# Replacing interface residues in an antibody against ribosomal protein uS10

How do you hold a surface that mixes oily and polar chemistry? This site on small ribosomal subunit protein uS10 puts methionine, valine and isoleucine, which are favorable to bury, near aspartate and lysine, which need polar partners once water is excluded. Our binder is an antibody Fv. Its structures, and every verdict on whether binding rises, falls or holds, are computed rather than measured.

Target sequence: MAGQKIRIRLKAYDHEAIDASARKIVETVTRTGARVVGPVPLPTEKNVYCVIRSPHKYKDSREHFEMRTHKRLIDILDPTPKTVDALMRIDLPASVDVNIQ

Starting design: VH: QVQLQETGGGLVQPGGSMKISCVTSGFKFRRSQASWVRQSPGKGLEWVAEIENRINEFTTYYAPSVKGRFTVSRDDSQNMVYLQMNNLRAEDTGIYYCAQNSPLRRILHYWGQGTTVTVSS VL: DIVLTQTPLTLPVSPGQRATISCRASQSYDDGGIIFLNWYQQKPGQPPKLLVHAVSLLESGVPARFSGSGSGTDFTLTIHPVEPEDFATYYCQQYEDGLYTFGGGTKLEIK

Computed backbone of the complex, before any changes:
Amino acid sequence: MAGQKIRIRLKAYDHEAIDASARKIVETVTRTGARVVGPVPLPTEKNVYCVIRSPHKYKDSREHFEMRTHKRLIDILDPTPKTVDALMRIDLPASVDVNIQ
Amino acid sequence: QVQLQETGGGLVQPGGSMKISCVTSGFKFRRSQASWVRQSPGKGLEWVAEIENRINEFTTYYAPSVKGRFTVSRDDSQNMVYLQMNNLRAEDTGIYYCAQNSPLRRILHYWGQGTTVTVSS
Amino acid sequence: DIVLTQTPLTLPVSPGQRATISCRASQSYDDGGIIFLNWYQQKPGQPPKLLVHAVSLLESGVPARFSGSGSGTDFTLTIHPVEPEDFATYYCQQYEDGLYTFGGGTKLEIK
Repeated sequence: MAGQKIRIRLKAYDHEAIDASARKIVETVTRTGARVVGPVPLPTEKNVYCVIRSPHKYKDSREHFEMRTHKRLIDILDPTPKTVDALMRIDLPASVDVNIQ
Repeated sequence: QVQLQETGGGLVQPGGSMKISCVTSGFKFRRSQASWVRQSPGKGLEWVAEIENRINEFTTYYAPSVKGRFTVSRDDSQNMVYLQMNNLRAEDTGIYYCAQNSPLRRILHYWGQGTTVTVSS
Repeated sequence: DIVLTQTPLTLPVSPGQRATISCRASQSYDDGGIIFLNWYQQKPGQPPKLLVHAVSLLESGVPARFSGSGSGTDFTLTIHPVEPEDFATYYCQQYEDGLYTFGGGTKLEIK
């Protein structure tokens, strides 16, 4: 139906996986005749974790682990029923979190 | 084979507490969301709670009818989802199902067989 | 906030006939996006099973005699022809703002 818009947010720790998934969504949607805006990168979320490697005896043995959450937005304009069907059937790796807004 | 199995139901007095559990297998639980849904003859199906995966910071959501009394949690190392139910009321009586959400489709895709919680004096 | 009202509560039909189950939403859904209106079948002693998602998309393995339709506030599940294995309770379900809501159910009974 005219005027419909679908917004998809992707999240992943692996930037290669998120970009491959974004491409797959864009290709799938484009084949159905809908227009695509994006993928647009959103600010990367950074979480730093402190883990003690040794028993409490060695304070200087602490390590820091960094996890970065990559995010992408994809807007799909004027989706058709075929577009919705293709999206609902799309197979993406489990490492990529997909949210439809 | 995707499997979800609930345990821990039983009889509890009004005002009491109970914790029920759901063990999952056959899918990548660590990357999935999970929900609790209950069913009673008087109210039919009622979604209760959801817990997100790690990348979504284990965010939780609750139905208004249980918010403040129930806590959903998960243990990814054991593939478990839990529901802690406090200050139980007669209207909380029902069959509690564990379900895997599909956030892309906004469905409850795979369901367990349920565990019965009876709140009665 | 959103209430789903299913009608009828009980629907007696004979095998071979058409069954039409209505789900009415208290608010109209977003005109600019996917309508998350889903249908489940539940047989006695079993958990619900997904039949239809996104209004009209049949889940894998669901027979073509099931169909969903609707827009705005009014949605239907149609079974044609009704088979003996279809006598069960049917629920609609919606999603909005982090909340899943179910209709009250429609029990399809043999006439």

Numbering runs sequentially along each chain. Antibody residues are labelled heavy or light, and all others belong to the target. Each mutant is built on, and compared with, the best design so far.

## Heavy R106E

Heavy Arg106, in CDR-H3, hydrogen-bonds to Asn99 and the backbone of Ile100. Swapped into the starting design, R106E is predicted to impair binding severely and is dropped. The complex cannot be modelled reliably. Glutamate reverses the charge and cannot donate those hydrogen bonds, either of which could be responsible.

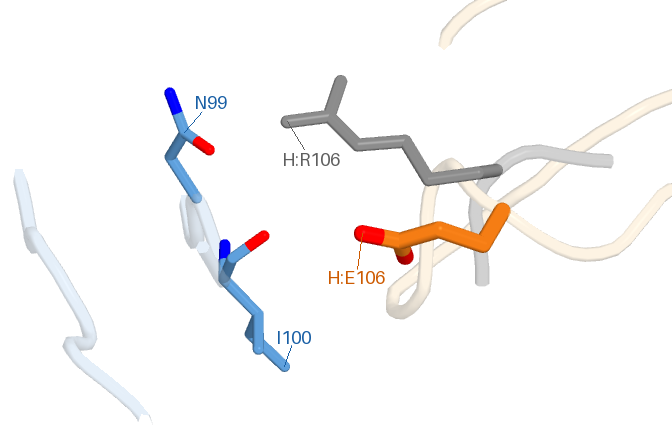
Heavy R106E near Asn99 and Ile100, with the old side chain gray, the new one orange and target residues blue. In every panel, a dashed line is a polar contact in that particular model; the discussion ignores those that don't recur across predictions.

## Heavy R54W and light F36I

Heavy Arg54 in CDR-H2 grazes Tyr13, while light Phe36 in CDR-L1 packs against Ile100. Together, these replacements are expected to impair binding badly, so neither stays. No dependable binding arrangement emerges. A bulky indole might disturb CDR-H2, or isoleucine might fall short of Ile100, but this mutant cannot separate the two.

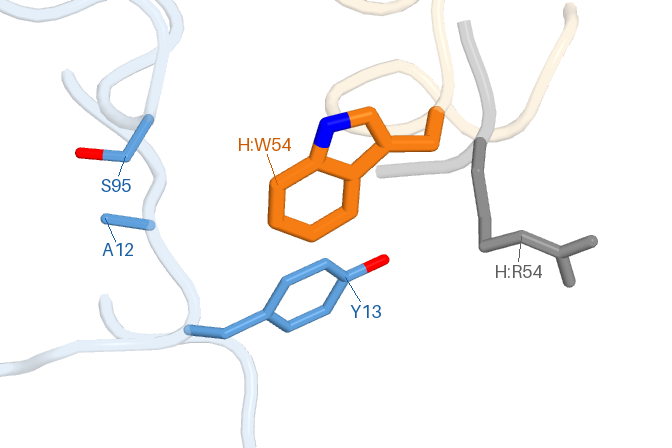
Heavy R54W with Ala12, Tyr13 and Ser95.

## Light G33I

Light Gly33, in CDR-L1, just brushes Lys5. If G33I is applied, binding is expected to stay about flat, and glycine remains. Isoleucine reaches Gln4, Lys5, Ile6 and Pro79, and light Ile34 picks up Met88, but light Phe36 loses Ile100. There is room for a side chain here, though the gains and the loss may cancel.

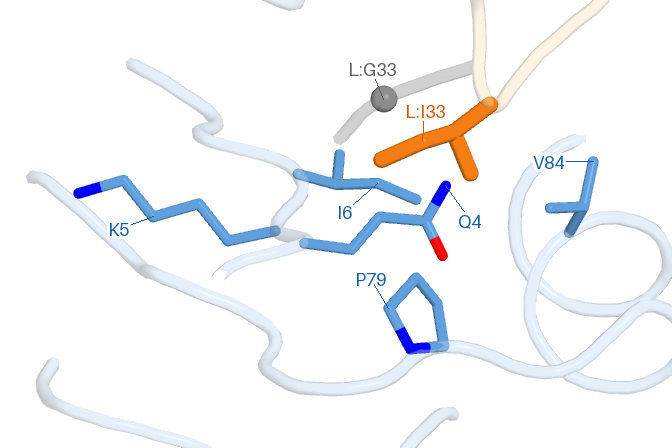
Light G33I with Gln4, Lys5, Ile6, Pro79 and Val84.

## Heavy R105L and light G32T

Heavy Arg105 in CDR-H3 lies against helical Met88, and light Gly32 skims Gln4 and Lys5. After R105L and G32T, the binder is predicted to bind far more loosely, and both are discarded. Its placement becomes uncertain. Leucine lacks arginine's reach and polar tip, while branched threonine could strain the loop.

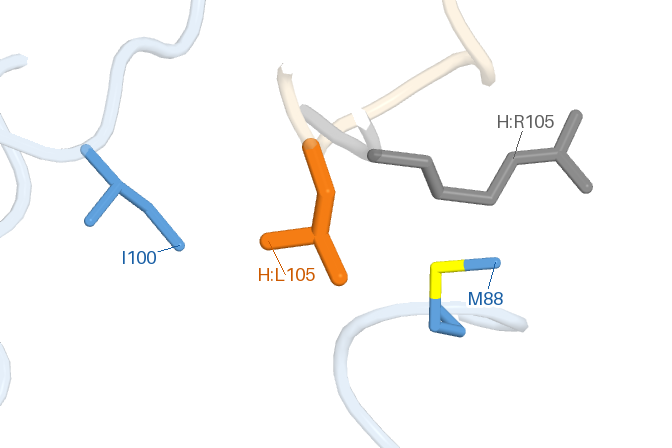
Heavy R105L with Met88 and Ile100.

## Heavy P103H

Heavy Pro103, in CDR-H3, makes only glancing contact with Val98. The computed binding outlook for P103H is positive, and this becomes the best design so far. Histidine grazes Val98, Asn99 and Ile100, which hardly explains the gain. Releasing proline's backbone constraint may help the loop settle against this strand.

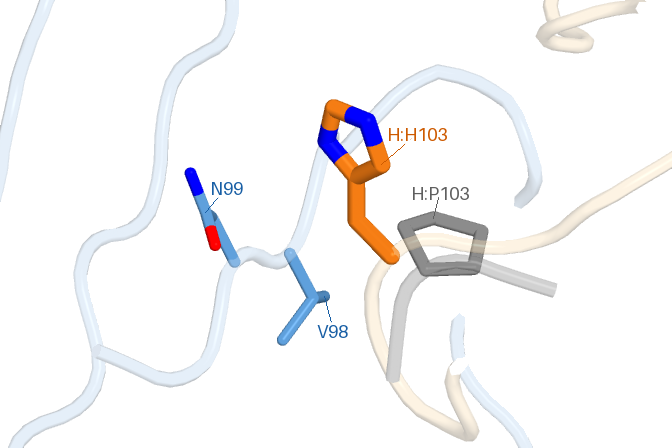
Heavy P103H with Val98 and Asn99.

## Heavy Q33Y and light G33V

Heavy Gln33 in CDR-H1 hydrogen-bonds to Asp97, and light Gly33 barely reaches Lys5. Swapped into the best design so far, Q33Y and G33V boost predicted binding, and both are carried forward.

Tyrosine keeps the hydrogen bond and adds packing against Asp97, while valine nestles against Gln4, Ile6 and Pro79. Heavy Leu104 gains Val98, heavy Arg105 bonds to the Ile90 backbone, and light Phe36 loses Ile100. Adding a ring while still satisfying the carboxylate is attractive chemistry, but neither replacement can claim the credit alone.

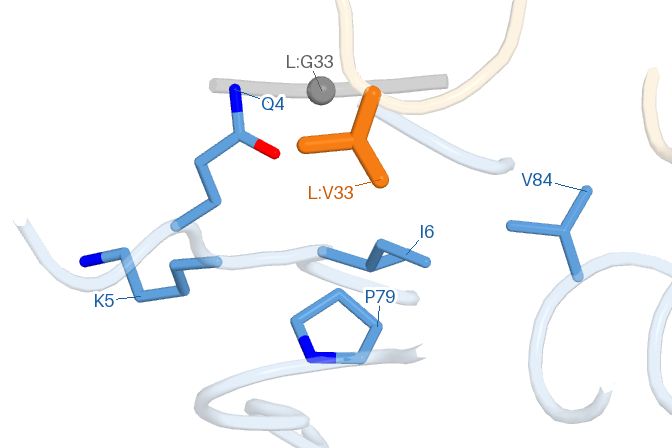
Light G33V with Gln4, Lys5, Ile6, Pro79 and Val84.

## Heavy R31N and light I34M

Heavy Arg31 in CDR-H1 rests on the loop residues Ala94 and Ser95. Light Ile34 covers a hydrophobic patch of Ile6, Val84, Met88 and Ile100. R31N with I34M makes little difference to modelled binding, and the pair is not adopted.

Methionine covers the same patch, plausibly because it is flexible and nonpolar, while asparagine retains only Ala94. A few other contacts disappear, including heavy Ile55's backbone hydrogen bond to Tyr13, so that bond seems dispensable here.

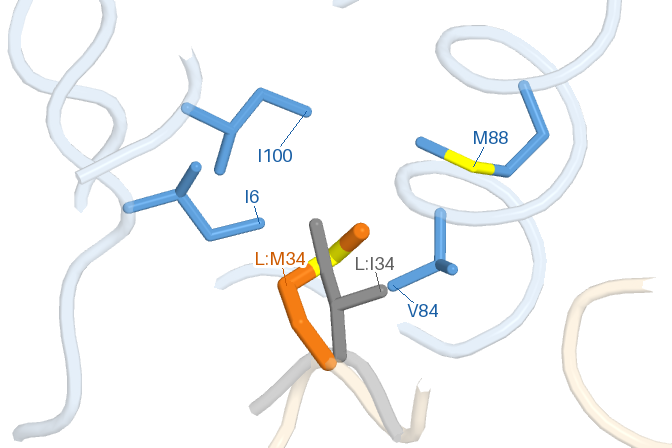
Light I34M with Ile6, Val84, Met88 and Ile100.

## Heavy R106M and light I34L

Heavy Arg106 now only brushes Asn99 and Ile100, while light Ile34 still covers its patch. If R106M and I34L are applied, binding is expected to fall sharply, so both are rejected.

The antibody shifts. Methionine packs against Ile100, but leucine has no stable contact, and heavy Tyr33 loses its packing on Asp97. New contacts with Arg9 and Met88 apparently do not compensate. Leucine's different branching may fit poorly, or the arginine may matter more than its faint contacts suggest.

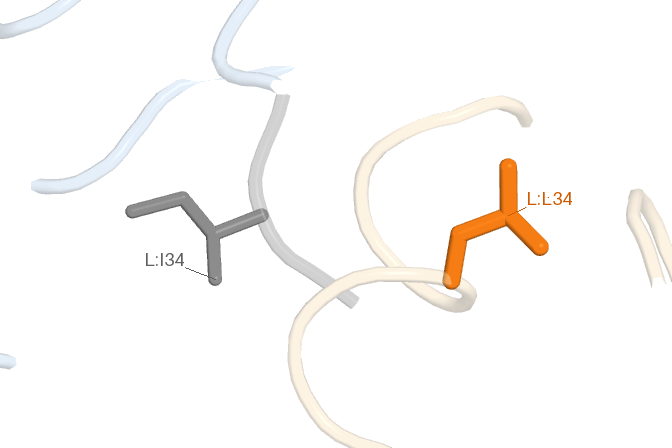
Light I34L, with no target residue close enough to be drawn.

## Heavy R54T and light L57F

Heavy Arg54 skims Tyr13, and light Leu57 in CDR-L2 leans on the helix at Asp85 and Met88. After R54T and L57F, the binder is expected to bind much more loosely, and neither is retained.

Threonine still grazes Tyr13, whereas phenylalanine packs on Val84 instead. The heavy chain loses packing on Ser95 and Asp97, plus the Tyr13 backbone bond. The ring may wedge the helix away, although a role for heavy Arg54 in supporting its loop is also possible.

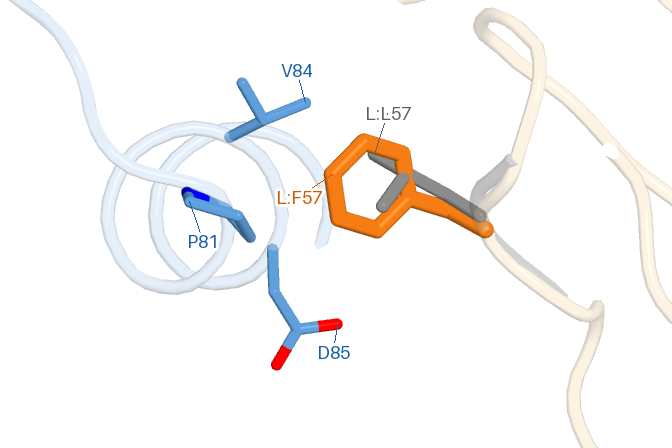
Light L57F with Pro81, Val84 and Asp85.

## Heavy N56Y

Heavy Asn56, in CDR-H2, hydrogen-bonds to both Lys11 and Asp97. The predicted binding outlook for N56Y is strongly negative, so asparagine stays. The mutant yields no trustworthy complex. A compact amide can accept a hydrogen bond from lysine while donating one to aspartate, and tyrosine is probably too long to bridge them from here.

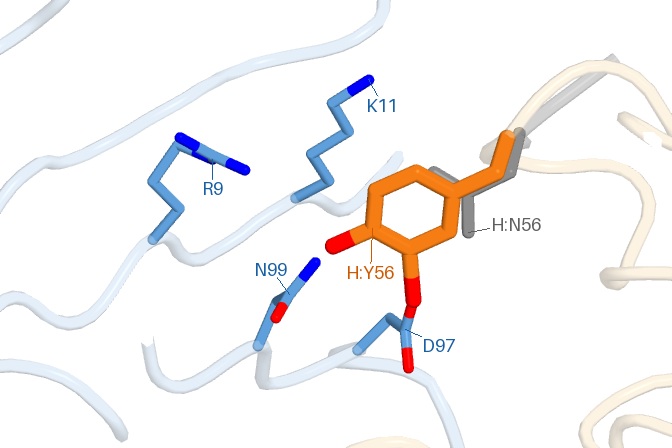
Heavy N56Y with Arg9, Lys11, Asp97 and Asn99.

## Light V33K and light H53Y

Light Val33 contacts Gln4, Ile6 and Pro79, and light His53, a framework residue, sits against Met88. Swapped in together, V33K and H53Y leave predicted binding essentially unaltered and are not kept.

Lysine merely grazes Gln4, Lys5 and Gln101, while tyrosine holds Met88 and hydrogen-bonds to Asp85. The antibody repositions, gaining a salt bridge from heavy Lys28 to Asp91 and bonds to the Leu92 backbone, but giving up contacts at Tyr13, Ser95 and Val98. It looks like an even trade.

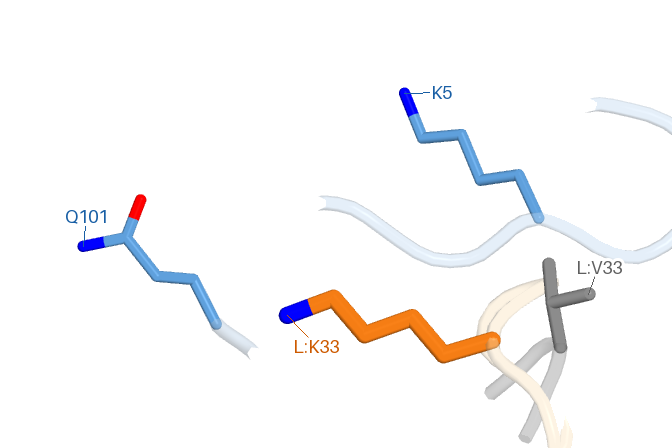
Light V33K with Lys5 and Gln101.

## Heavy I55P and light F36Y

Heavy Ile55 in CDR-H2 packs among Lys11, Ala12, Tyr13, Thr69 and Asp97, and its backbone hydrogen-bonds to Tyr13. Light Phe36 now just grazes Met88. I55P with F36Y is predicted to impair binding, and the pair is set aside.

Proline retains only packing on Tyr13, and the new tyrosine brushes Ile100. Proline is the likelier cause, since it reaches less far and has no backbone NH to donate.

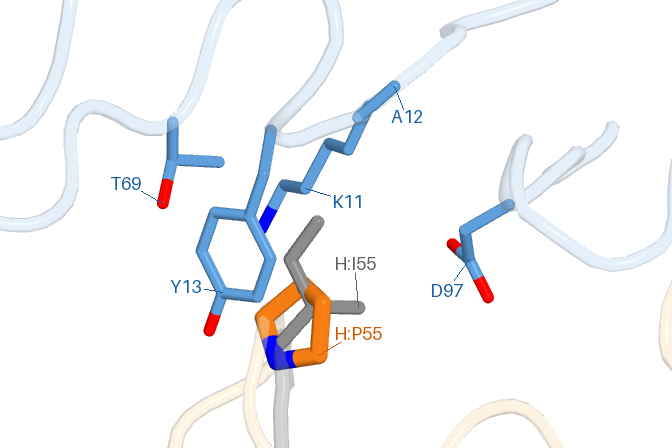
Heavy I55P with Lys11, Ala12, Tyr13, Thr69 and Asp97.

## Heavy E57V and light H53I

Heavy Glu57 in CDR-H2 sits near the similarly charged Glu45, and light His53 packs against Met88. If E57V and H53I are applied, binding is predicted to go down, so neither goes forward.

Valine makes no lasting contact, and isoleucine only skims Val84 and Met88. The binder moves, with heavy Arg31 reaching the Leu92 and Pro93 backbone while contacts at Tyr13, Ser95 and Val98 are lost. Any relief of repulsion may be outweighed by losing a flat ring against methionine.

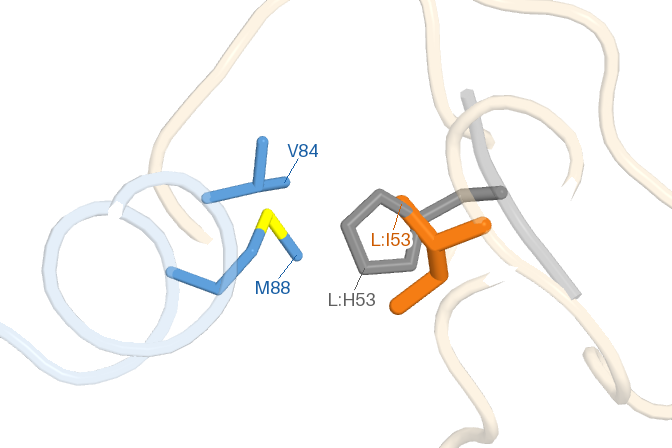
Light H53I with Val84 and Met88.

## Heavy R31H and light F36Y

Heavy Arg31 lies on Ala94 and Ser95, and light Phe36 lightly touches Met88. After R31H and F36Y, the binder is predicted to bind more tightly, making this the best design so far.

Histidine preserves both loop contacts, tyrosine grazes Met88 and Ile100, and heavy Lys28 leaves Ala94. These contacts do not explain the gain or assign it to either replacement. The result does strengthen the suspicion that proline was the problem when F36Y was paired with I55P.

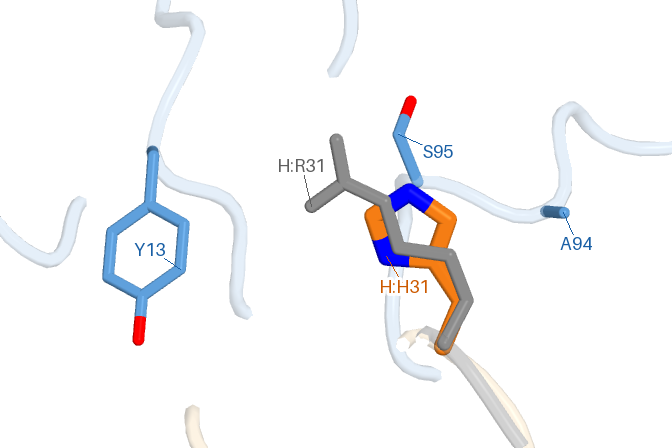
Heavy R31H with Tyr13, Ala94 and Ser95.

## Light V33T and light Y36I

Light Val33 packs against Gln4, Ile6 and Pro79, while light Tyr36 skirts Met88 and Ile100. The computed binding outlook for V33T with Y36I is negative, and both are left behind.

Threonine only brushes Lys5, isoleucine holds no steady contact, and heavy Arg105 loses its bond to the Ile90 backbone. Exchanging a methyl for a hydroxyl may weaken packing, and the ring may have supported neighboring loops.

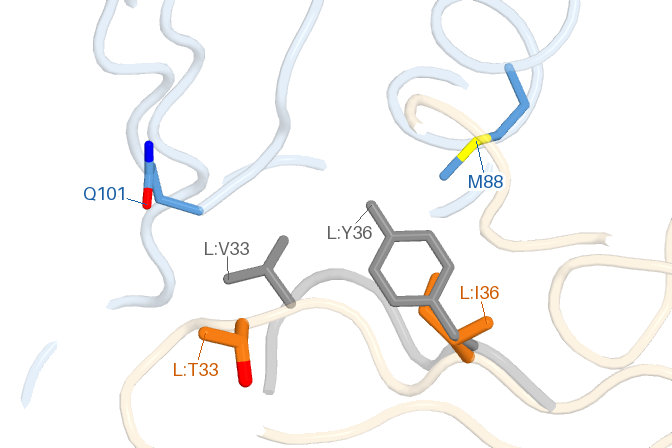
Light V33T and Y36I with Met88 and Gln101.

## Heavy L104F

Heavy Leu104, in CDR-H3, packs against Met88 and Ile100. Swapped into the best design so far, L104F does not appreciably alter predicted binding, so leucine remains. Phenylalanine keeps both contacts and extends to Ile90 and Val98. The hollow seems to accept a larger hydrophobe without rewarding it.

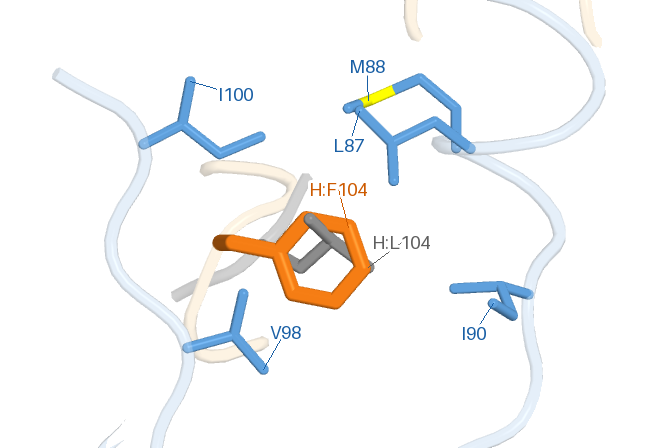
Heavy L104F with Leu87, Met88, Ile90, Val98 and Ile100.

## Heavy L104F and light G32N

Heavy Leu104 again starts against Met88 and Ile100, and light Gly32 barely meets Gln4. L104F with G32N is expected to make no real difference to binding and is not adopted. Phenylalanine packs as it did alone, and asparagine finds no steady partner, suggesting that G32N is simply tolerated.

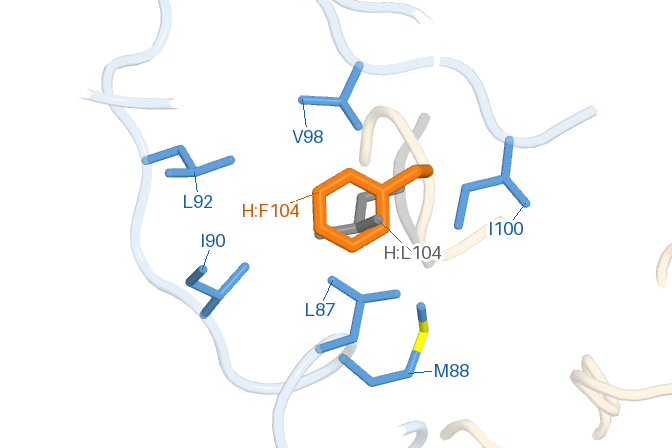
Heavy L104F with Leu87, Met88, Ile90, Leu92, Val98 and Ile100.

## The resulting design

The overall best carries heavy R31H, Q33Y and P103H with light G33V and F36Y. It has a confidently modelled interface and is predicted to bind far better than the start.

Final design: VH: QVQLQETGGGLVQPGGSMKISCVTSGFKFRHSYASWVRQSPGKGLEWVAEIENRINEFTTYYAPSVKGRFTVSRDDSQNMVYLQMNNLRAEDTGIYYCAQNSHLRRILHYWGQGTTVTVSS VL: DIVLTQTPLTLPVSPGQRATISCRASQSYDDGVIIYLNWYQQKPGQPPKLLVHAVSLLESGVPARFSGSGSGTDFTLTIHPVEPEDFATYYCQQYEDGLYTFGGGTKLEIK

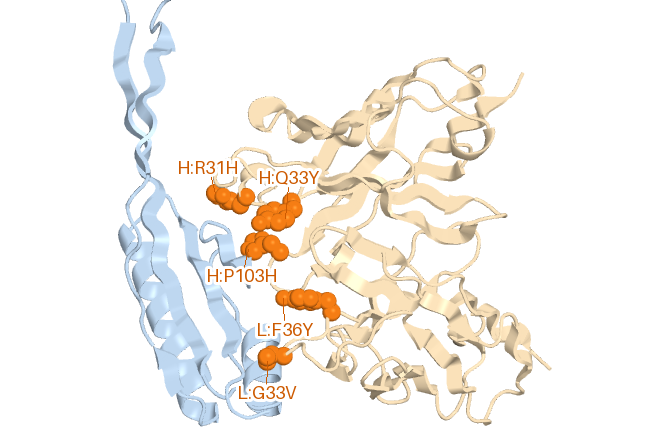
The final complex, with the target pale blue, the binder pale orange and side chains that differ from the start as orange spheres.

## What this target wants

On the polar side, the predictions favor hydrogen-bond partners around Asp97: heavy Tyr33, Asn53 and especially the compact Asn56, which also engages Lys11. Beside them, heavy Ile55 supplies branched hydrophobic packing, and heavy His31 covers Ala94 and Ser95.

Around Met88 and Ile100, they favor nonpolar side chains: leucine or phenylalanine at heavy 104, and isoleucine or apparently methionine at light 34. Light Val33 extends this surface toward Ile6 and Pro79, and light Leu57 rests on the helix. Rings at light 36 and 53, histidine at heavy 103, and arginines at heavy 54, 105 and 106 look worth keeping, though much of that evidence comes from paired replacements.

The clearest things to avoid are glutamate at heavy 106 and tyrosine at heavy 56. Proline at heavy 55, leucine at light 34 and phenylalanine at light 57 are also suspect. Extra contacts alone do not reliably improve predicted binding, so preserve the polar bridge and the hydrophobic fit before adding bulk.